# A minibinder against a histidine phosphatase family protein

The surface covered by the binder centered on the exposed face of a target helix, where small side chains sat among a glutamate, a histidine and a tyrosine, with neighboring helix, loop and strand residues around it. The target was a histidine phosphatase family protein from *Maritalea myrionectae*, possibly a single domain of it, and the binder was a 74-residue miniprotein. All structures here were modeled, so every effect on binding is a prediction rather than a measurement.

Target sequence: MLSCLAMALSYYLTHPEVLLHPAQPPTEWVLSSLGRQRLMRCFARDIFTDVDLIVTSDEAKTTEMATHLAYKLDVPLLIDPNSNENYRTTPVMSASAFEELFAAMYAEPAKSSGGWEPALDTQKRIVAAIDQQHRAHPDKSILFAGHGTSGTALKCHLAQRPISREEDQRSMAAEGGGNVFAFDWAKQRLVSDWVALEDWT

Starting binder: MKINLPVVVNFAETKLEELGIDKEFAKKVIKIVKEFAYKNQEAVNVLHRFFKKMSKKNPKDEDLEKLKEELKKA

A model of the two together, with the target as the first chain:
């Protein structure tokens, strides 16, 4: 048996553009028409064919993305609410207010800014969720459908780098989401940084 | 799995269009999905199997009844 040739990589994939609906909780927001079209074009390529299992956060936008990918790859889909985005209980009414809180969250990751979950708490939660899934599914290549902040927190954990705005997907890949990184959970190693889904090969 | 009905409906509509399914048959599928899918934790997996089968053969009324039965299961 040549198990050393079989590397079980896992992936963290963020949802693309959503429809903002101020009257609904963000967890219920769905993908925009453009976001869906972008995913369909990208998923038509033969990518992630090594994935054995998809785990999505319990949010409409990630579940929608994960449903389409699980169908294409013909693999099981599981939902894990513990992998949900940074908790942001108060609706943010403007783009500038959002950007201020987003910046504050990264500037002081141990603090709750504007009622947002501290980024360090997001990190503890997502790291635990990823670990639980790999323990429940040993030797599986798992694709996690998720979010920019939780994904960045996970990436920073694996890279042994502090959480910061420079690590966010918006700083290095597609601003509208639809970005991915690869990692080896067994070896606790980041394999790639954020890459736009269009550029994943 | 907690089911968001708009997500499930959108998935079904997308697959019906991709497979070129007759519009009148597609309306029947969507009606079944809207009526029954919200109760079924396994709705995505049920639809996954349904559309994989429909990608391989022409749909029949029996397929609609089977879909309805599978979505009605809790």
């Amino acid at each position: 048996m040549l198990s050393c040739l079989a590397m079980a990589l896992s992936y963290y994939l963020t949802h693309p553009e959503v429809l903002l609906h101020p009257a609904q909780p963000p967890t219920e927001w769905v993908l925009s028409s453009l976001g869906r079209q972008r995913l369909m074009r990208c998923f038509a390529r033969d990518i992630f064919t090594d994935v054995d299992l998809i785990v999505t956060s319990d949010e409409a936008k990630t579940t929608e993305m994960a449903t389409h990918l699980a169908y294409k790859l013909d693999v099981p889909l599981l939902i894990d609410p513990n992998s949900n985005e940074n908790y942001r209980t108060t609706p943010v009414m403007s783009a500038s207010a959002f950007e201020e809180l987003f910046a504050a969250m990264y500037a002081e990751p141990a603090k709750s800014s504007g009622g947002w979950e501290p980024a360090l708490d997001t990190q503890k939660r997502i790291v635990a969720a990823i670990d639980q899934q790999h323990r429940a599914h040993p030797d599986k290549s798992i694709l996690f459908a998720g979010h920019g902040t939780s994904g960045t927190a996970l990436k920073c954990h694996l890279a042994q780098r502090p959480i910061s705005r420079e690590e966010d997907q918006r700083s290095m890949a597609a601003e509208g989401g639809g970005n991915v990184f690869a990692f080896d959970w067994a070896k606790q190693r980041l394999v790639s940084d954020w890459v736009a889904l269009e550029d994943w090969t | 799995m907690k089911i968001n009905l708009p997500v499930v409906v959108n998935f079904a509509e997308t697959k019906l269009e991709e497979l070129g399914i007759d519009k009148e048959f597609a309306k029947k599928v969507i009606k079944i999905v809207k009526e029954f899918a919200y109760k079924n934790q396994e709705a995505v997996n049920v639809l996954h199997r349904f559309f994989k089968k429909m990608s391989k053969k022409n749909p029949k009324d029996e397929d609609l009844e089977k879909l309805k039965e599978e979505l009605k299961k809790a």

The binder met this surface with its N-terminal loop and helices 1 and 3. Each variant was made from, and compared with, the best design so far, called the parent sequence.

## 1. K2N

The replacement K2N, in the binder's N-terminal loop, was predicted to be neutral. K2 had only grazed target D58, and asparagine made no lasting contact. So marginal an interaction apparently contributed little, and the parent sequence was kept.

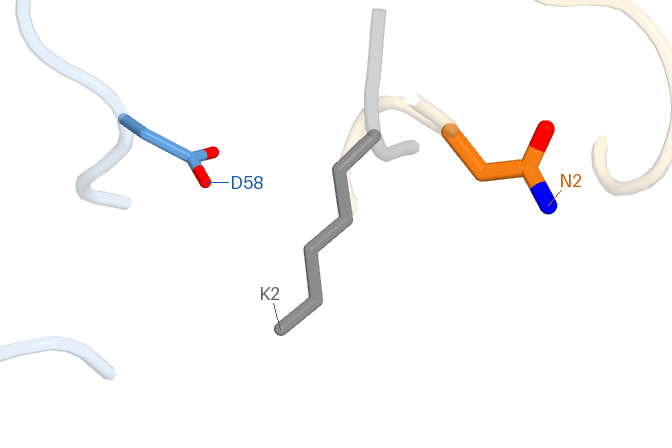
K2N near target D58, with the old side chain in gray, the new one in orange and target residues in blue. Throughout, dashed lines are the polar contacts of just the one model drawn; the discussion ignores those that don't recur across predictions.

## 2. F51W

With F51W in helix 3, predicted affinity fell. F51 had rested against target Y71 and hydrogen-bonded to it through its own backbone, whereas the variant could not be placed reliably on the target. The larger indole may not have fitted beside the tyrosine. F51 stayed.

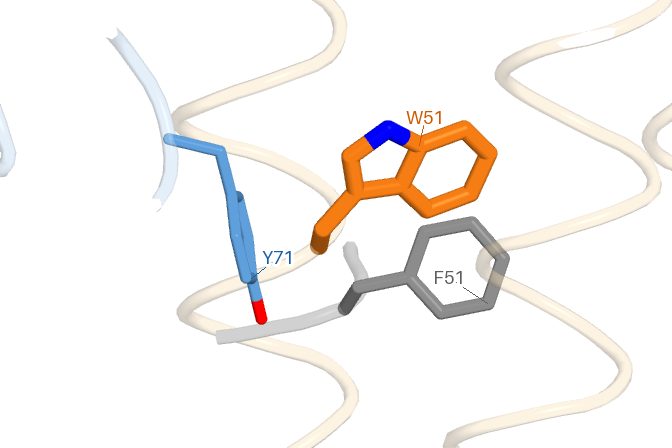
F51W beside target Y71.

## 3. F11H and V44H

The variant combining F11H in helix 1 with V44H in helix 3 scored below the parent sequence. F11 had covered target T67, H68 and Y71, while V44 lay against T67 and L77. With both histidines, no convincing bound arrangement emerged. Burying polar imidazoles in place of hydrophobic groups was plausibly costly, but neither replacement could be blamed alone, and both were dropped.

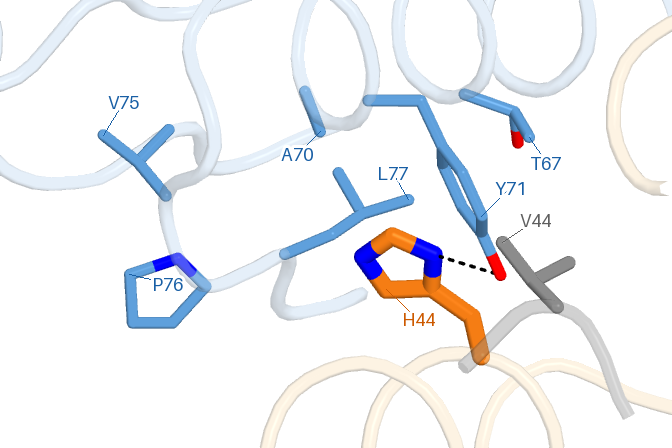
V44H among target T67, A70, Y71 and L77.

## 4. F11M

F11M on its own was computed to be unfavorable. The contacts of the phenyl ring with target T67, H68 and Y71 gave way to an uncertain binding mode. Methionine is hydrophobic but flexible, so the site probably needed the broad, rigid face of a ring as well as nonpolar character. Phenylalanine was retained.

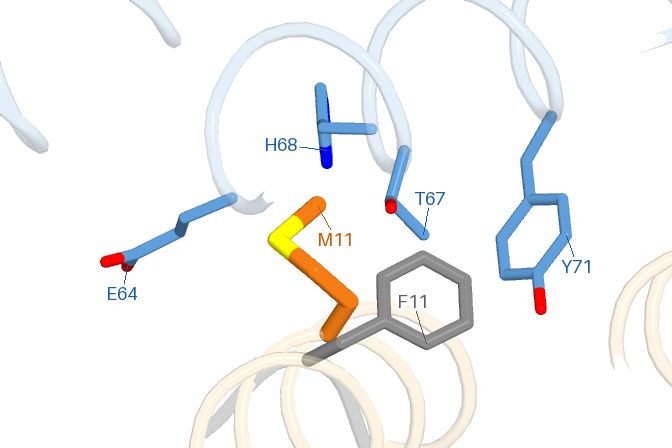
F11M facing target T67, H68 and Y71.

## 5. N4K

Predicted affinity rose sharply with N4K in the N-terminal loop. Asparagine had touched only target A60. Lysine kept that contact, reached E28 and formed a salt bridge with D58, so a long, positive side chain seemed well matched to this acidic edge of the site.

Elsewhere, binder N10, T14 and H48 gained contacts with target E64, M40 and T67, respectively, while binder K52 lost touch with D74. This variant became the parent sequence.

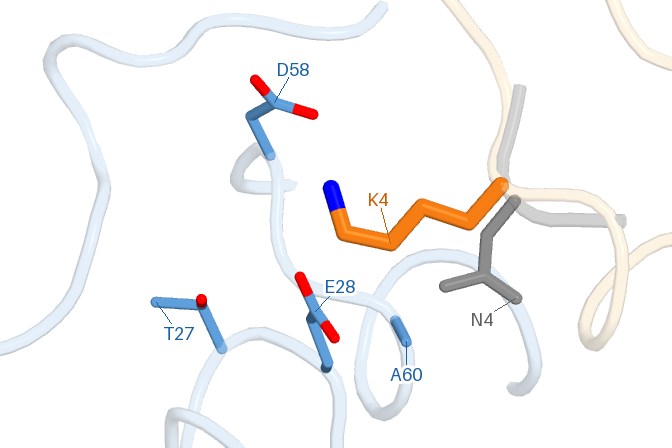
N4K near target E28, D58 and A60.

## 6. F51W with K4 present

On the new parent sequence, F51W was predicted to be strongly deleterious. The phenylalanine's contact and backbone hydrogen bond with target Y71 again gave way to a complex that could not be modeled with confidence. Seeing this in both backgrounds strengthened the case for a size limit at position 51, and F51 remained.

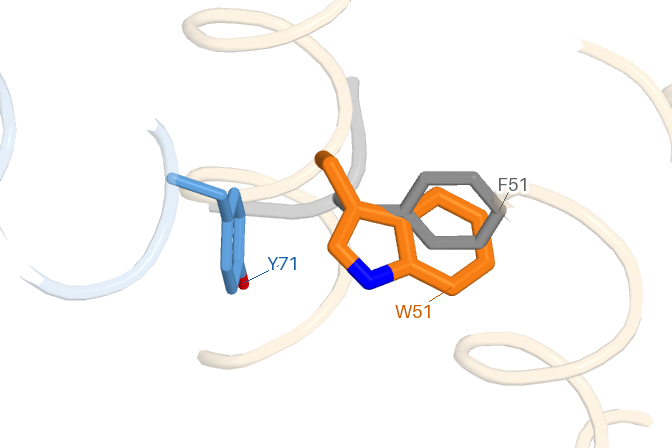
F51W next to target Y71.

## 7. V7L

V7L, in helix 1, scored far below the parent sequence. Valine had nestled against target A60, T63 and E64, but the leucine variant found no dependable placement. Where helices approach closely, even one extra carbon can hold them apart, which may have happened here. The replacement was discarded.

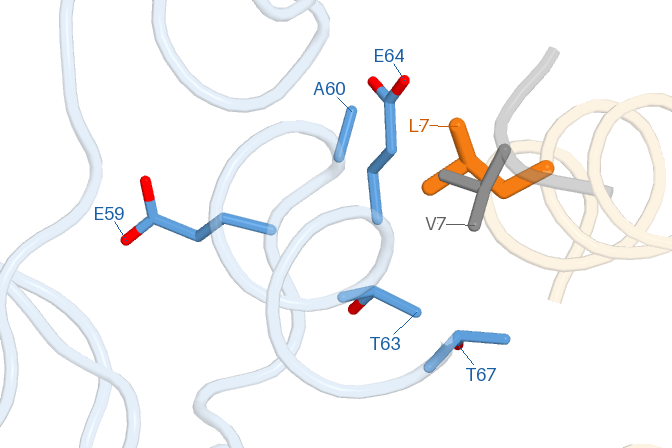
V7L against target A60, T63 and E64.

## 8. K15R

Predicted affinity was essentially unchanged by K15R in helix 1. Arginine leaned on target Y71, as lysine had, and added a hydrogen bond to H68. Binder H48 and K52 also picked up contacts with D74.

However, binder F11 lost H68, T14 lost M40, and H48 gave up a hydrogen bond to the backbone of target T67. Gains and losses may have canceled, and K15 stayed in the parent sequence.

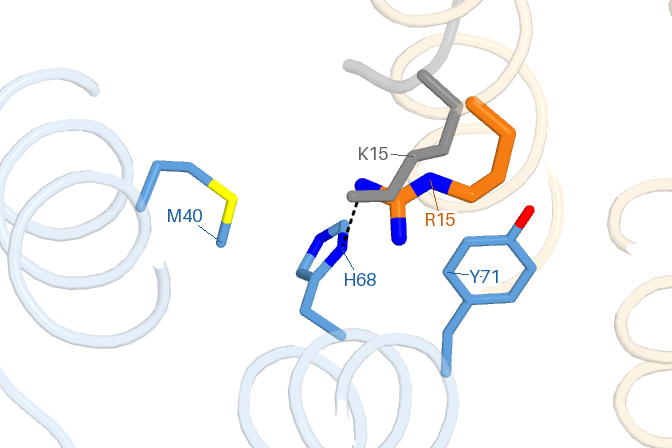
K15R near target M40, H68 and Y71.

## 9. K4P

The loop replacement K4P caused a large decrease in predicted affinity. Lysine's salt bridge to target D58 and its contacts with E28 and A60 were reduced to proline's faint brush with A60 and T63. Binder V7 also lost T63, and H48 lost its packing against T67. Proline has neither charge nor reach and restricts the backbone, any of which could have mattered. K4 was kept.

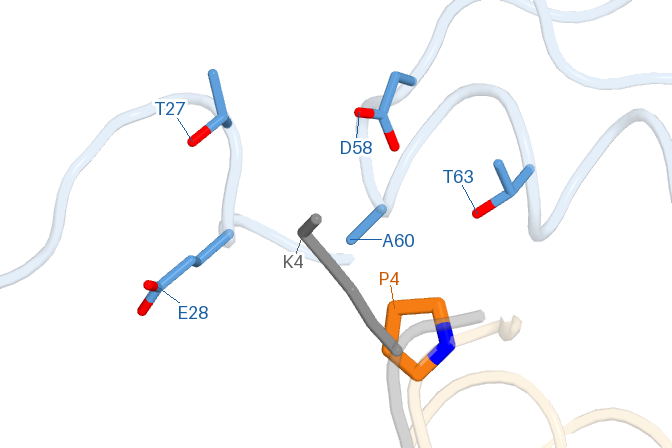
K4P near target E28, D58, A60 and T63.

## 10. N10G

N10G in helix 1 was computed to be highly unfavorable. Asparagine had lain against target R36 and E64 and hydrogen-bonded to E64. Glycine maintained no contact, and binder K4 slipped off A60. Besides removing a polar partner for the glutamate, glycine may have weakened the helix, so the two effects could not be separated. N10 stayed.

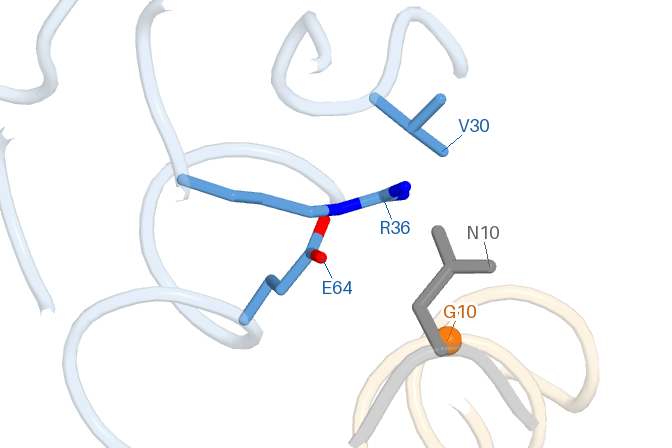
N10G opposite target V30, R36 and E64.

## 11. V7L and S55A

Pairing V7L in helix 1 with S55A in helix 3 made predicted affinity fall steeply. V7 had fitted against target A60, T63 and E64, while S55 had only skimmed Y71, and the variant yielded no trustworthy complex. V7L alone had behaved similarly and was enough to account for this, leaving the effect of S55A unknown. Neither was carried forward.

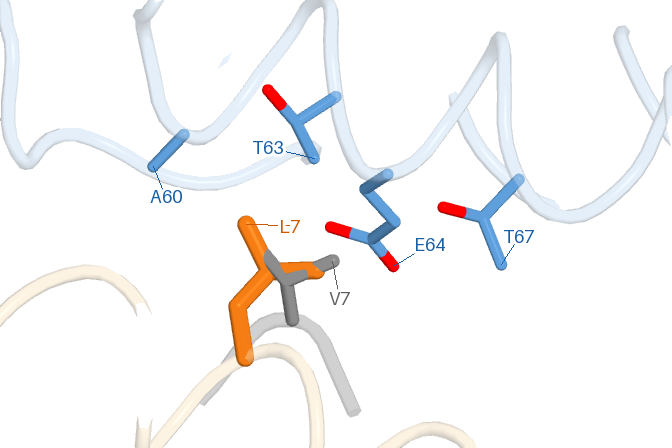
V7L beside target A60, T63, E64 and T67.

## 12. K15I

K15I in helix 1 was predicted to be beneficial. Isoleucine sat against target Y71 just as lysine had, but offered the ring a compact, uncharged surface. Farther along the helix, binder E17 gained a contact with target M40, and E18 met H68 and hydrogen-bonded to it.

In exchange, binder K4 lost A60, N10 lost R36, and H48 lost its hydrogen bond to the T67 backbone. The benefit may have come partly from helix 1 settling differently on the target. This variant became the parent sequence.

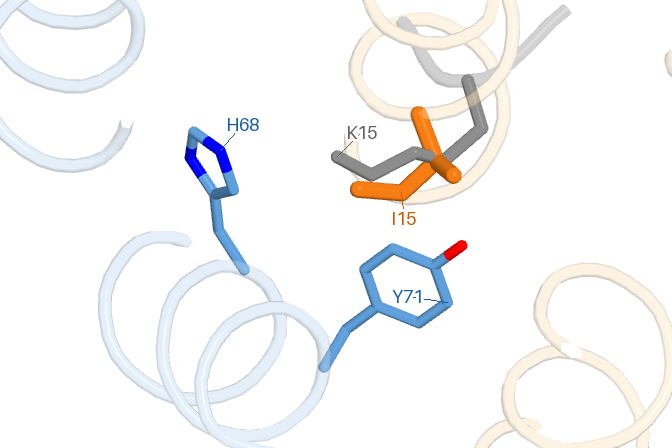
K15I beside target H68 and Y71.

## 13. H48F

The helix 3 variant H48F scored about level with the parent sequence. Histidine had touched target Y71 and hydrogen-bonded to D74, whereas phenylalanine gave up that bond and spread across T67, A70 and Y71. Binder E17 gained a hydrogen bond to Q37, but contacts of binder I3 with I79, V44 with T67 and K52 with D74 disappeared. Broader nonpolar coverage seemed to offset these losses and no more, so H48 remained.

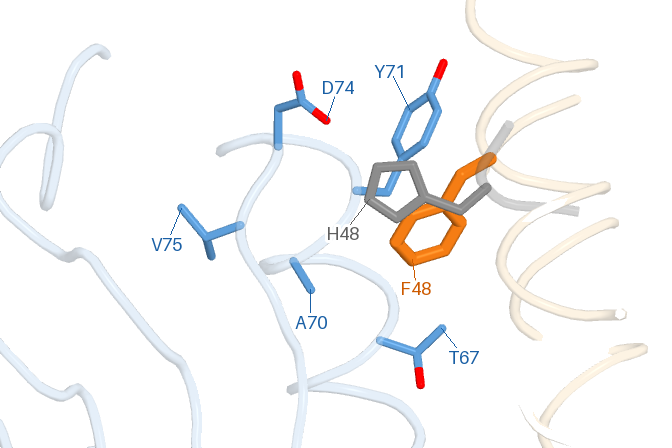
H48F among target T67, A70, Y71 and D74.

## 14. K52E

Predicted affinity decreased markedly with K52E in helix 3. Lysine had hydrogen-bonded to the backbone of target Y71 and lain against Y71 and D74. Glutamate could not donate that bond and brought a negative charge close to D74, while neighboring binder F51 lost its own backbone hydrogen bond to Y71. Repulsion and lost bonds at the end of the target helix were the likely causes, and K52 was retained.

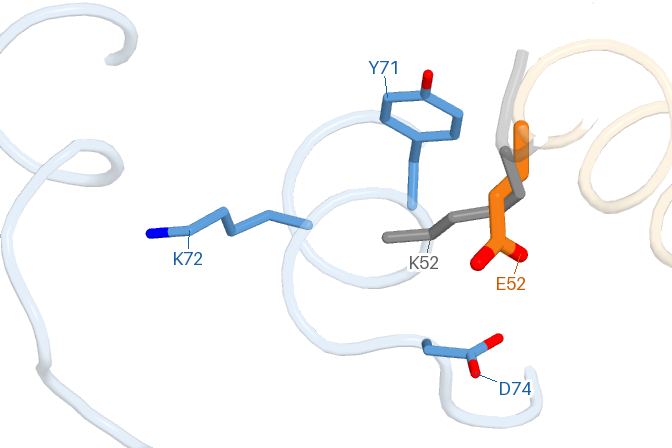
K52E near target Y71, K72 and D74.

## 15. L16A and E42D

Together, L16A in helix 1 and E42D in a binder loop increased predicted affinity. Neither position made a persistent contact with the target before or after, so the contacts did not explain the gain. An effect on the binder's own fold was possible, but neither replacement was tested alone. Both entered the parent sequence.

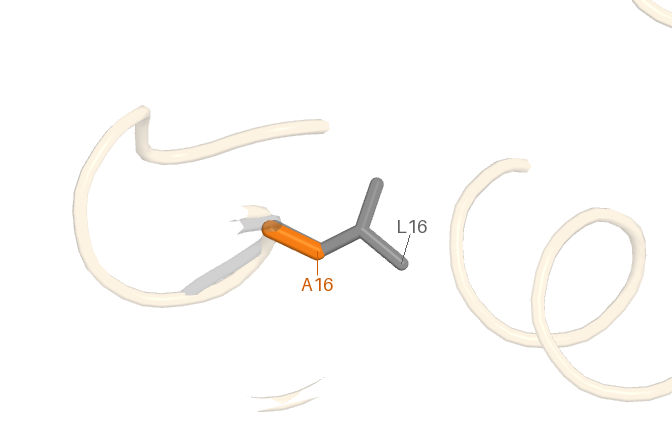
L16A, with no target residue close enough to be drawn.

## 16. I15V

Shortening the helix 1 side chain with I15V left predicted affinity about where it was. Valine preserved the contact with target Y71. Both residues branch at the beta carbon, and the additional carbon of isoleucine appeared dispensable. The parent sequence kept I15.

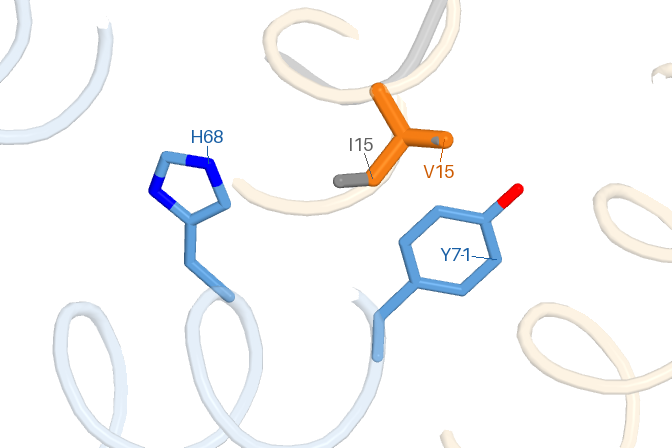
I15V next to target H68 and Y71.

## 17. I15L

I15L was predicted to be severely deleterious. Leucine still touched target Y71, but binder K4 lost the salt bridge it made with E28 in this parent sequence. The local contact did not explain so large a drop. Since leucine branches farther from the backbone than isoleucine or valine, it may have shifted helix 1 enough to disturb the distant loop. I15 stayed.

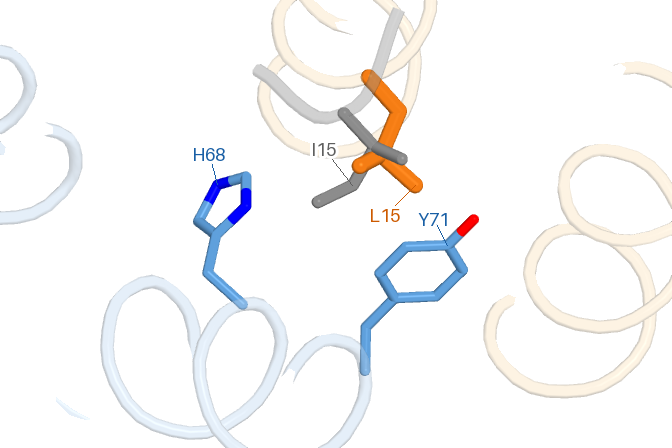
I15L facing target H68 and Y71.

## 18. V7S

With V7S in helix 1, the variant scored below the parent sequence. Serine hydrogen-bonded to the backbone of target A60 and still touched E64, but lacked valine's packing against A60 and T63. The salt bridge from binder K4 to E28 was lost too. Taken with V7L, this suggested a site that needed nonpolar bulk of about valine's size, and V7 was kept.

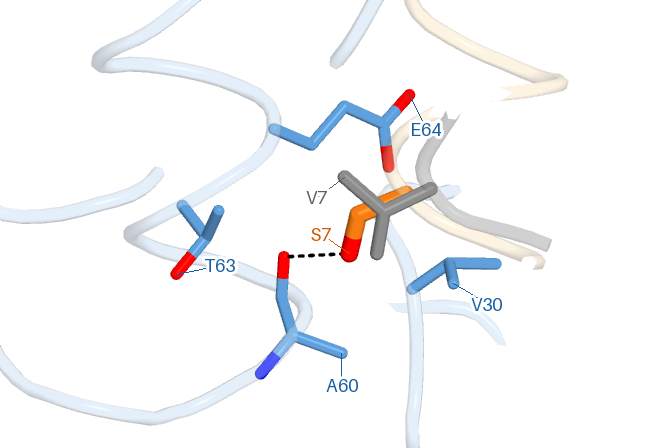
V7S near target A60, T63 and E64.

## The resulting design

The best design came from variant 15 and carried N4K, K15I, L16A and E42D. It scored far above the starting binder, and its interface was predicted with confidence.

Final binder: MKIKLPVVVNFAETIAEELGIDKEFAKKVIKIVKEFAYKNQDAVNVLHRFFKKMSKKNPKDEDLEKLKEELKKA

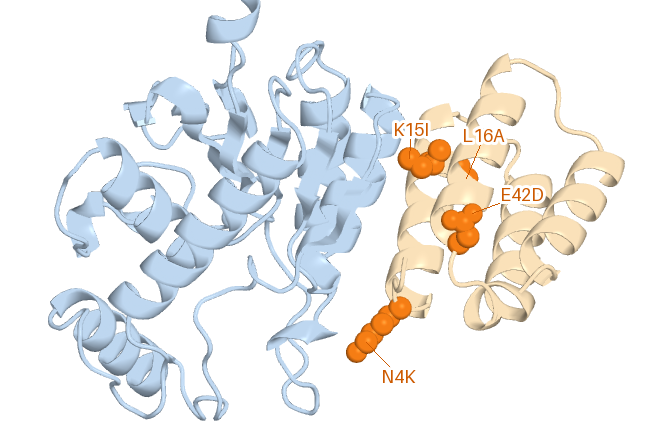
The whole final complex, with the target in pale blue, the binder in pale orange and side chains that differ from the start as orange spheres.

## What this target wants from a binder

The predictions favored closely fitted hydrophobic side chains along the central target helix. Binder position 7 did best with valine against A60, T63 and E64, and position 11 with phenylalanine across T67, H68 and Y71. Target Y71 was the hub, also meeting binder residues 15, 48, 51 and 52. There the models preferred beta-branched isoleucine or valine at 15 and phenylalanine at 51, and accepted histidine or phenylalanine at 48.

Around this core, the predictions favored polar partners for the target's acidic residues: lysine at binder position 4 near E28 and D58, asparagine at 10 for E64, and lysine at 52 near D74 and the Y71 backbone. The final model also had binder E13 paired with R36, T14, E17 and E18 around M40, and M1 and I3 on the strand at I79, though these positions were never varied.

The models argued against leucine at 7 or 15, serine at 7, methionine at 11, tryptophan at 51, histidines at 11 and 44 together, proline at 4, glycine at 10 and a negative charge at 52. A new hydrogen bond was not enough by itself to raise predicted affinity, and side-chain shape and complementary charge were the better guides.